The starting design was a 113-residue nanobody set against a mostly helical face of a bacterial ATP-binding protein. Every structure here was computed, and any effect on binding is a prediction rather than a measurement.

Target: MKELTIDATIENIGKVTAFVDEQLEQLNCPLKAQMQIDIAIDELFGNIAHYAYNPETGPATVRVDVLQEPLSVVVTFIDNGIAYDPLAREDPNVALTAQEREIGGLGIYIVKKSMDEISYEYKDGQNILRIKKELLD

Starting nanobody: DVQLVESGGGLVQPGGSLRLSCAASESSIRNLVLAWYRQGPGEQRELVAVIKPDGTTGYADSVKGRFTISRDNAKNMVYLLMSNLRPEDTAVYYCNRFLYEPWGQGTQVTVSS

In silico complex, binder last:
Amino acid sequence: MKELTIDATIENIGKVTAFVDEQLEQLNCPLKAQMQIDIAIDELFGNIAHYAYNPETGPATVRVDVLQEPLSVVVTFIDNGIAYDPLAREDPNVALTAQEREIGGLGIYIVKKSMDEISYEYKDGQNILRIKKELLD
Amino acid sequence: DVQLVESGGGLVQPGGSLRLSCAASESSIRNLVLAWYRQGPGEQRELVAVIKPDGTTGYADSVKGRFTISRDNAKNMVYLLMSNLRPEDTAVYYCNRFLYEPWGQGTQVTVSS
């Protein structure tokens, strides 16, 4: 298990991605799974940056755990902001324009389809969001 | 809705080079994650290379050092430069948005003496 605590800003997404990718490289993560996880980081950490502390800023913790049988990675996003469940959004709404779907709904929808597990809980003043991806092709 | 069409395939000798092109229309590729995939005879389709909007790239181990993905946002084009080609690179090559389900026709690459 390794953690990174960093200010939840759009400018810091790259640092979060690099932190996670370093560990995925050590696991010989297949290209597809690595890119799926990177897109999930962009969406989920970006949501924290936009919503958790707005109009203020605040920290988020990104935790990486490795599971065996099957080899899997679990990424956990933790913040102390306002309770916000990004998974509570409806599936893509065809009445929305393509641009509106791209901004909010489609991003989390792709993450939900890409991950083997995804969950949200609000506990002890914290938003806790977990994703799990099996590293088998 | 962006439309992507592959071209540039053909017959090439082992050790040769080939550049595949992917022309986009109907909308811009500027903010899209784009990828090349391939499917060999009797094989599953596999991810070969990916390029993010910021220019960051990733490659399957089987092609690292030999293939280069690039993008030209102004021309709305994506390319795959393939060097030092091997018989096992023989496949239909597809250009698509990363994780997007609908597939085009692809372009055939055959590496044979």
């Amino acid at each position: 298990m390794k953690e990174l605590t960093i200010d939840a800003t759009i400018e810091n997404i790259g640092k979060v991605t690099a932190f996670v990718d370093e560990q995925l490289e050590q696991l010989n993560c297949p290209l597809k799974a690595q890119m799926q996880i990177d897109i999930a980081i962009d969406e989920l950490f970006g949501n924290i940056a936009h919503y958790a502390y707005n109009p203020e800023t605040g920290p988020a913790t990104v935790r990486v755990d490795v599971l065996q049988e099957p080899l899997s990675v679990v990424v956990t996003f933790i913040d102390n902001g306002i309770a916000y469940d990004p998974l509570a959004r409806e599936d893509p709404n065809v009445a929305l324009t393509a641009q509106e779907r791209e901004i909010g709904g489609l991003g989390i929808y792709i993450v939900k389809k890409s991950m083997d597990e995804i969950s949200y809980e609000y506990k002890d003043g914290q938003n806790i969001l977990r994703i799990k991806k099996e590293l088998l092709d | 809705d962006v439309q992507l069409v592959e071209s540039g395939g053909g017959l090439v000798q082992p050790g040769g080079s080939l550049r595949l092109s992917c022309a986009a229309s109907e909308s811009s590729i500027r903010n899209l994650v784009l990828a090349w995939y391939r499917q060999g005879p009797g094989e599953q389709r596999e991810l070969v290379a990916v390029i993010k909007p910021d220019g960051t790239t990733g490659y399957a181990d089987s092609v690292k050092g030999r293939f280069t993905i690039s993008r030209d946002n102004a021309k709305n084009m994506v390319y795959l430069l393939m060097s030092n080609l091997r018989p096992e690179d023989t496949a239909v090559y597809y250009c698509n948005r990363f994780l997007y389900e609908p597939w085009g026709q692809g372009t055939q690459v055959t590496v044979s003496s």

Numbering runs sequentially along each chain, not by an antibody scheme. The binder's framework residue L47 lay against target L31 and K32. In CDR2, V50 met target L31 and M35, and K52 also rested on M35. In CDR3, F98 spread over target K32, M35, Q36 and I39, with L99 beside Q36. Each mutant was made from the current lead, initially this design, and compared with it. All mutations were on the binder.

Honestly, the Y59W mutant looked like a step backward in predicted binding. Y59 in CDR2 had only grazed target L31, and with tryptophan there the complex could not be placed reliably. So faint a contact does little to explain the loss.

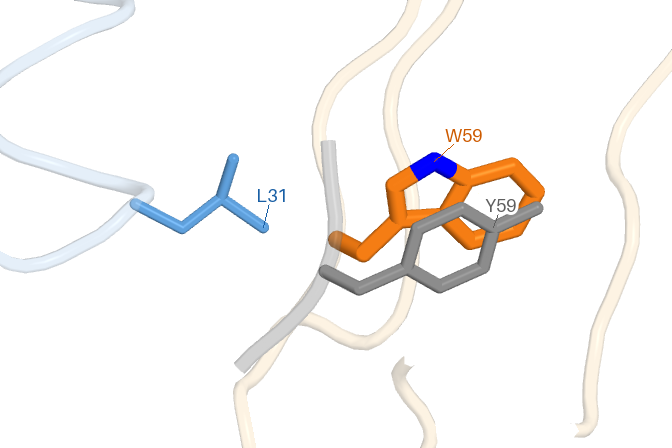
Y59W near target L31, with the old side chain in gray, the new one in orange and target residues in blue. Throughout, dashed lines are the polar contacts of just the one model drawn; some don't hold up in repeat predictions, and the text doesn't count them.

I'd call L99F neutral for predicted binding. Phenylalanine kept leucine's contact with target Q36 and also reached S114, but the extra reach brought no clear benefit, and L99 stayed.

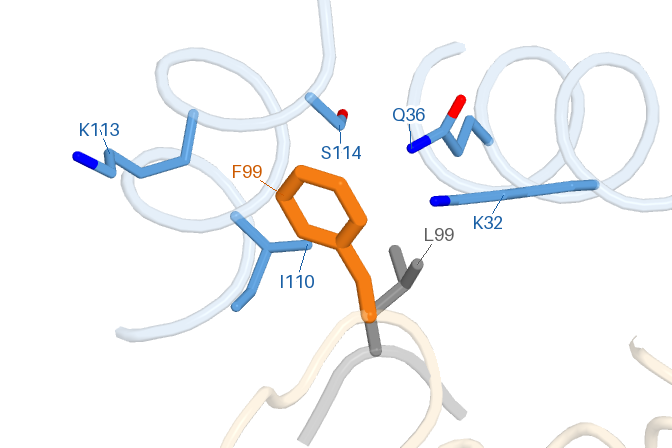
L99F among target Q36, I110 and S114.

Predicted affinity after Y59W, F98D and L99D stood far below that of the current lead. No dependable pose emerged. The aspartates replaced hydrophobic side chains that had covered target M35, Q36 and I39, and burying charge there would probably be costly, though Y59W had already hurt by itself.

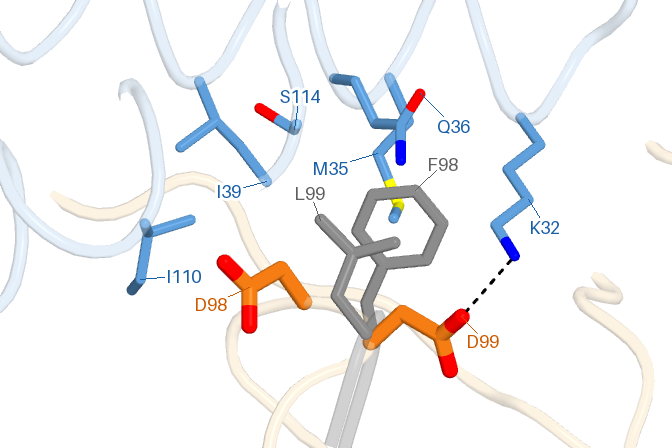
F98D and L99D near target K32, M35, Q36 and I39.

With V33Y on the binder, predicted affinity rose sharply. This CDR1 valine had made no lasting contact, whereas tyrosine lay against target I39 and hydrogen-bonded to D42. Binder K52 also gained contact with target D38. A ring tipped with a hydroxyl seems well suited to a spot where a hydrophobic residue adjoins an acid. This became the current lead.

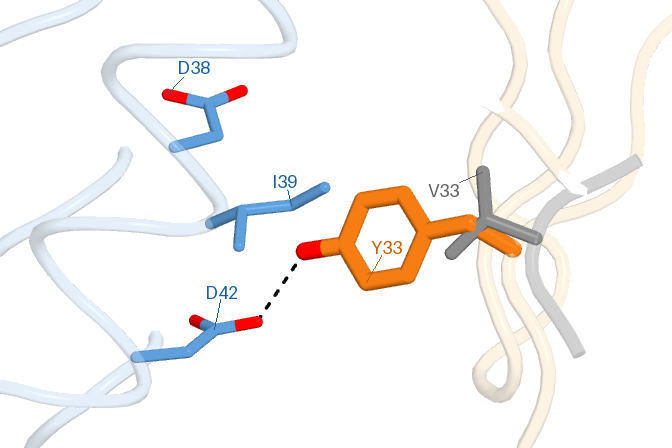
V33Y beside target D38, I39 and D42.

Honestly, the mutant combining F98M, L99T and Y100D looked like an improvement in the predictions. The pose shifted, and M98 kept only target I39 from phenylalanine's broad footprint. T99 held target I110, which leucine had also reached in the current lead, but let go of Q36. D100 formed a salt bridge with target K32, where tyrosine had made no steady contact, and binder N31 gained a hydrogen bond to the backbone of target E102. All three mutations were carried forward, though this mutant could not divide the credit among them.

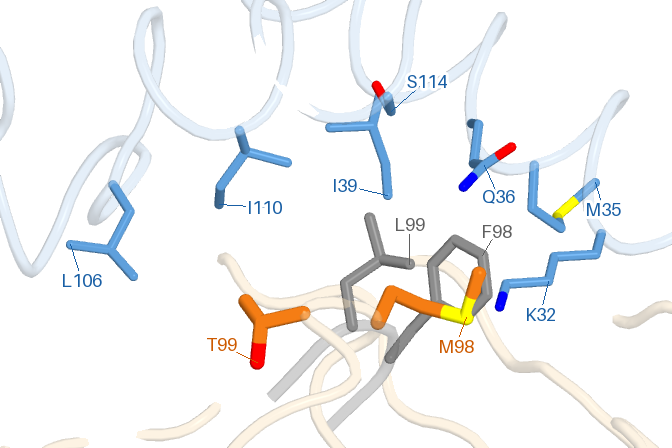
F98M and L99T with target K32, M35, Q36, I39 and I110.

I'd call the reversion M98F a heavy loser for predicted binding. Phenylalanine recovered target K32, M35 and Q36 in addition to I39, so contacts alone do not explain the drop. Perhaps flexible methionine fitted the rearranged CDR3 better than a rigid ring. M98 stayed.

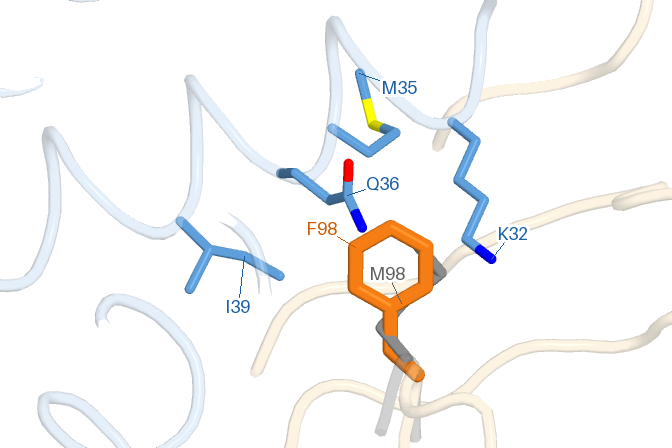
M98F against target K32, M35, Q36 and I39.

Modelled affinity after V50N fell far below the current lead's. Valine had rested against target M35, and asparagine left the binder without a reliable placement. A polar amide is plausibly a poor partner for that methionine.

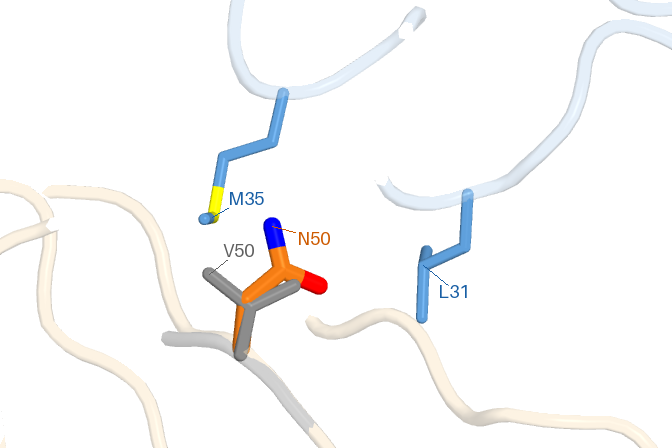
V50N near target L31 and M35.

With N31Q, Y33G and R97P on the binder, computed affinity dropped steeply. Q31 traded target E102 for G104, while G33 lost D38 and D42 and only brushed I39. P97 met target I110, where arginine had skimmed G105 and L106. In the shifted pose, binder D1 hydrogen-bonded to target Y109, and binder L32 reached target L106 and I110. Those gains did not compensate, and I suspect the missing tyrosine, although it was not isolated here.

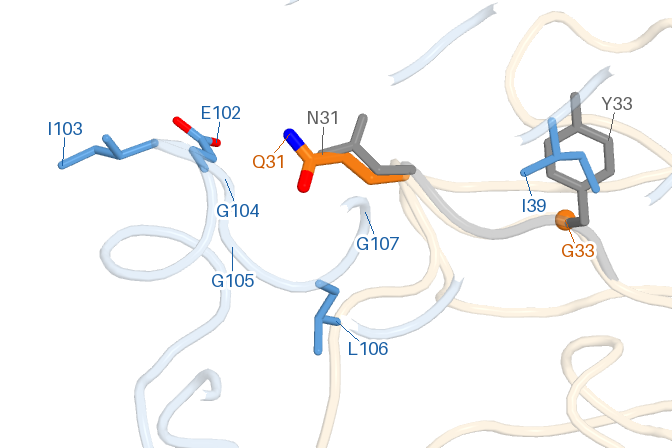
N31Q and Y33G near target I39, E102 and G104, with the old binder laid onto the new pose.

Honestly, the Y33R mutant looked like a long step backward in predicted binding. Arginine might seem a natural partner for target D38 and D42, yet it gave no trustworthy pose. Complementary charge apparently could not replace tyrosine's fit against those acids and I39.

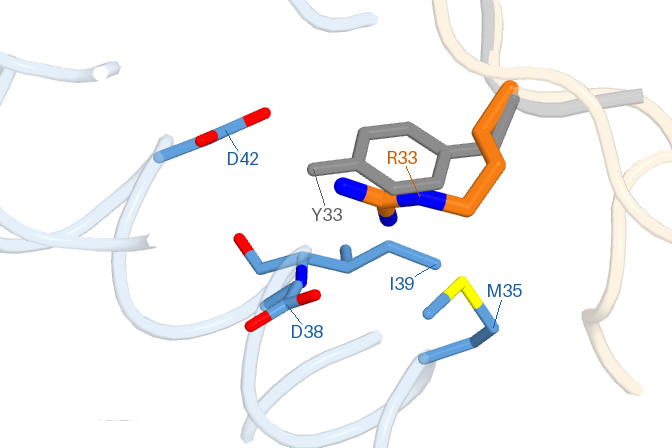
Y33R laid onto the earlier design's pose, near target D38, I39 and D42.

I'd call G58I a big loser for predicted binding. This CDR2 glycine had hardly met target L31. Isoleucine reached target M35, but the pose moved and binder K52 lost its packing against M35 and D38. The branched side chain may have won its contact by pushing the loop out of place.

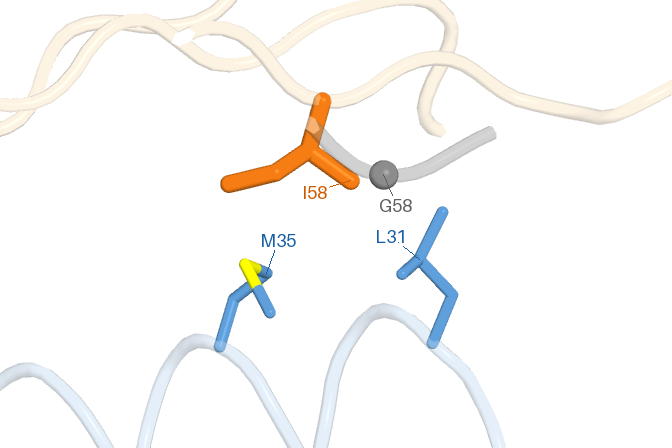
G58I beside target L31 and M35.

Expected affinity after N31K stood level with that of the current lead. Lysine made no persistent contact, giving up asparagine's packing and backbone hydrogen bond at target E102. That interaction therefore seemed to contribute little, though N31 was retained.

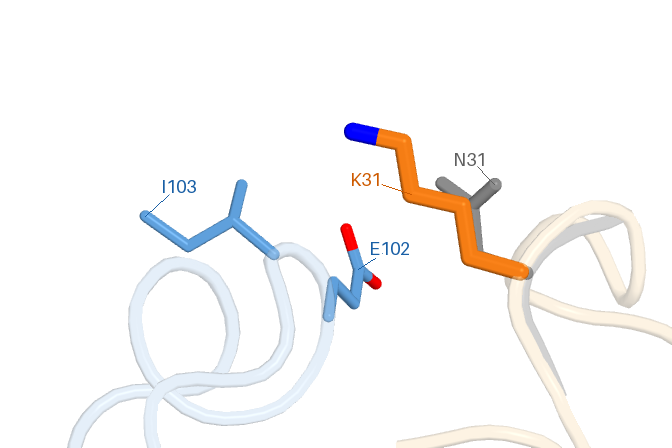
N31K near target E102 and I103.

With N31H, K52N and R97T on the binder, predicted affinity decreased greatly. The complex had no convincing pose. In the current lead, N31 had touched target E102, R97 had skimmed G105 and L106, and K52 had formed salt bridges with D21 and D38. Losing the lysine's charge is the likeliest cause, but K52N was never tried alone.

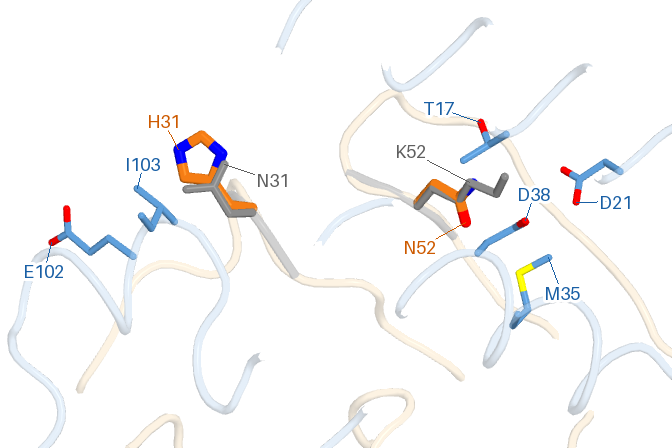
N31H and K52N laid onto the earlier design's pose, near target D21, D38 and E102.

Honestly, the V50L mutant looked like a major setback in the predictions. Leucine preserved the hydrophobic character that valine had offered target M35, yet the pose became uncertain. Taken with V50N, this suggests that the position needed valine's compact shape, and that being nonpolar was not enough.

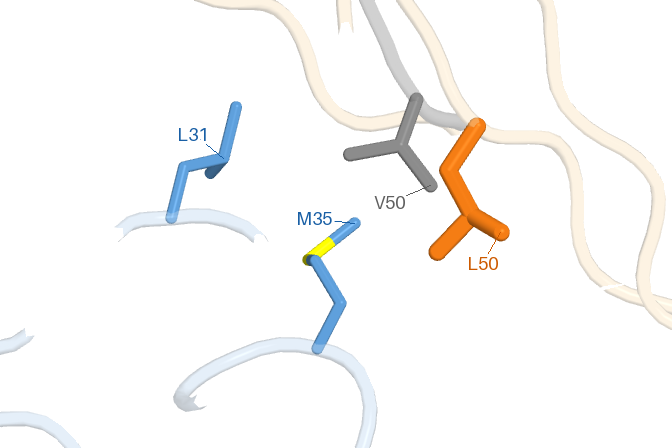
V50L near target L31 and M35.

I'd call N31D with T99L and D100Y a loser for predicted binding. D31 lost target E102, and Y100 exchanged the salt bridge with target K32 for contact with I110. As the pose shifted, L99 added target Q36 and I39 to I110, and binder M98 reached M35. The extra packing may not have repaid the lost salt bridge, though placing D31 near an acidic target residue could also have hurt.

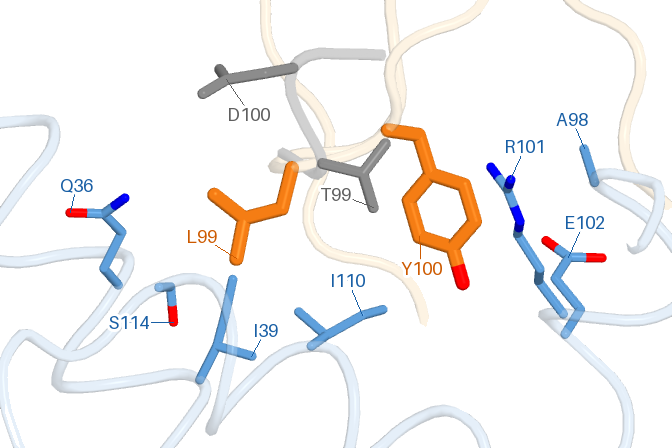
T99L and D100Y with target Q36, I39 and I110.

Computed affinity after Y33S stood far below the current lead's. Serine still touched target I39 but lost D38 and D42. The binder shifted, with K52 moving its salt bridge from target D38 to D42, and M98 gaining packing and a backbone hydrogen bond at Q36. A hydroxyl apparently needed the ring's reach and surface to be useful here.

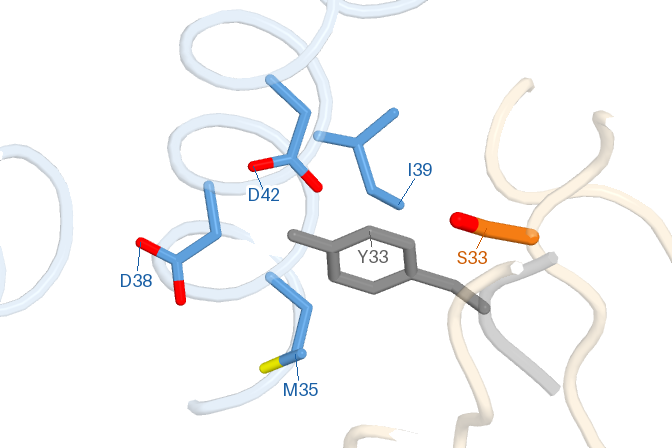
Y33S beside target D38, I39 and D42.

With G58F on the binder, predicted affinity increased. Phenylalanine covered target L31 and M35, where glycine had offered almost nothing. Binder K52 gave up M35, while Y33 gained a hydrogen bond to the backbone of target D38. Unlike isoleucine, the flat ring seemed to fill this space without dislodging the binder, and the mutant became the current lead.

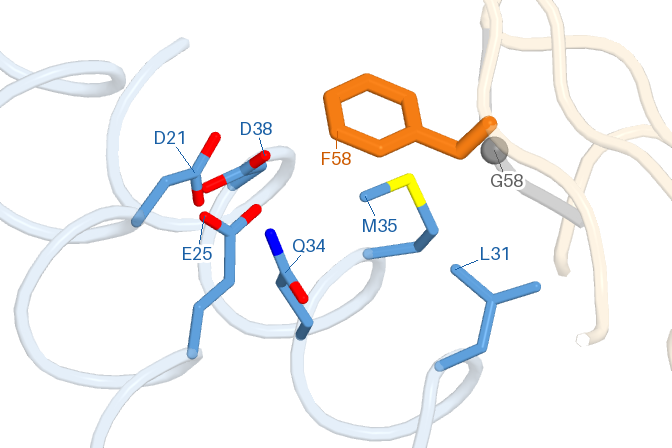
G58F with target L31, M35 and D38.

Honestly, the mutant combining N31K, Y33R and F58V looked like a large step backward in modelled binding. It could not be positioned with confidence. It replaced the residue touching target E102, the tyrosine on D38, I39 and D42, and the ring over L31 and M35. Y33R had been very damaging alone and N31K neutral, so the cost of F58V remained unknown.

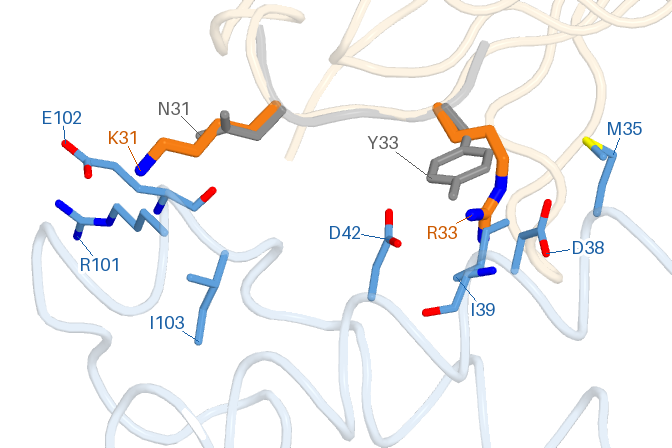
Y33R and N31K laid onto the earlier design's pose, near target D38, I39, D42 and E102.

The best design overall carried V33Y, G58F, F98M, L99T and Y100D. It was predicted to bind far better than the start, with a confidently modelled interface.

Final nanobody: DVQLVESGGGLVQPGGSLRLSCAASESSIRNLYLAWYRQGPGEQRELVAVIKPDGTTFYADSVKGRFTISRDNAKNMVYLLMSNLRPEDTAVYYCNRMTDEPWGQGTQVTVSS

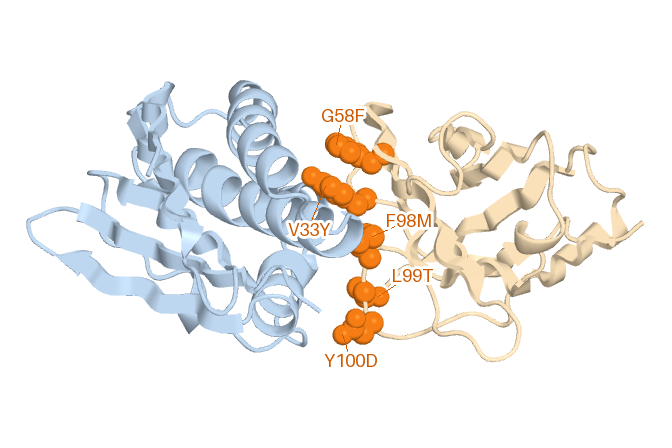
The final complex, with the target in pale blue, the binder in pale orange and side chains that differ from the start as orange spheres.

For this target, the predictions favored well-fitted cover over its hydrophobic L31, M35 and I39, with polar partners for the surrounding charges. Binder position 33 wanted tyrosine, lying on target I39 and hydrogen-bonding to D38 and D42. Position 50 wanted compact valine against target M35, and position 58 an aromatic ring over L31 and M35, while L47 remained against L31 and K32. Position 98 preferred methionine on target M35 and I39, at least alongside T99 and D100. Binder K52 facing target D21 and D38, D100 facing K32, and T99 on I110 also belonged to the favored arrangement, though their support came only from combined mutations. Position 31 tolerated lysine.

The predictions argued against small residues or arginine at binder position 33, asparagine or leucine at 50, isoleucine at 58, tryptophan at 59, and probably paired acids at 98 and 99. They also gave no reason to pursue contacts for their own sake, since several mutants gained new ones and still fared worse.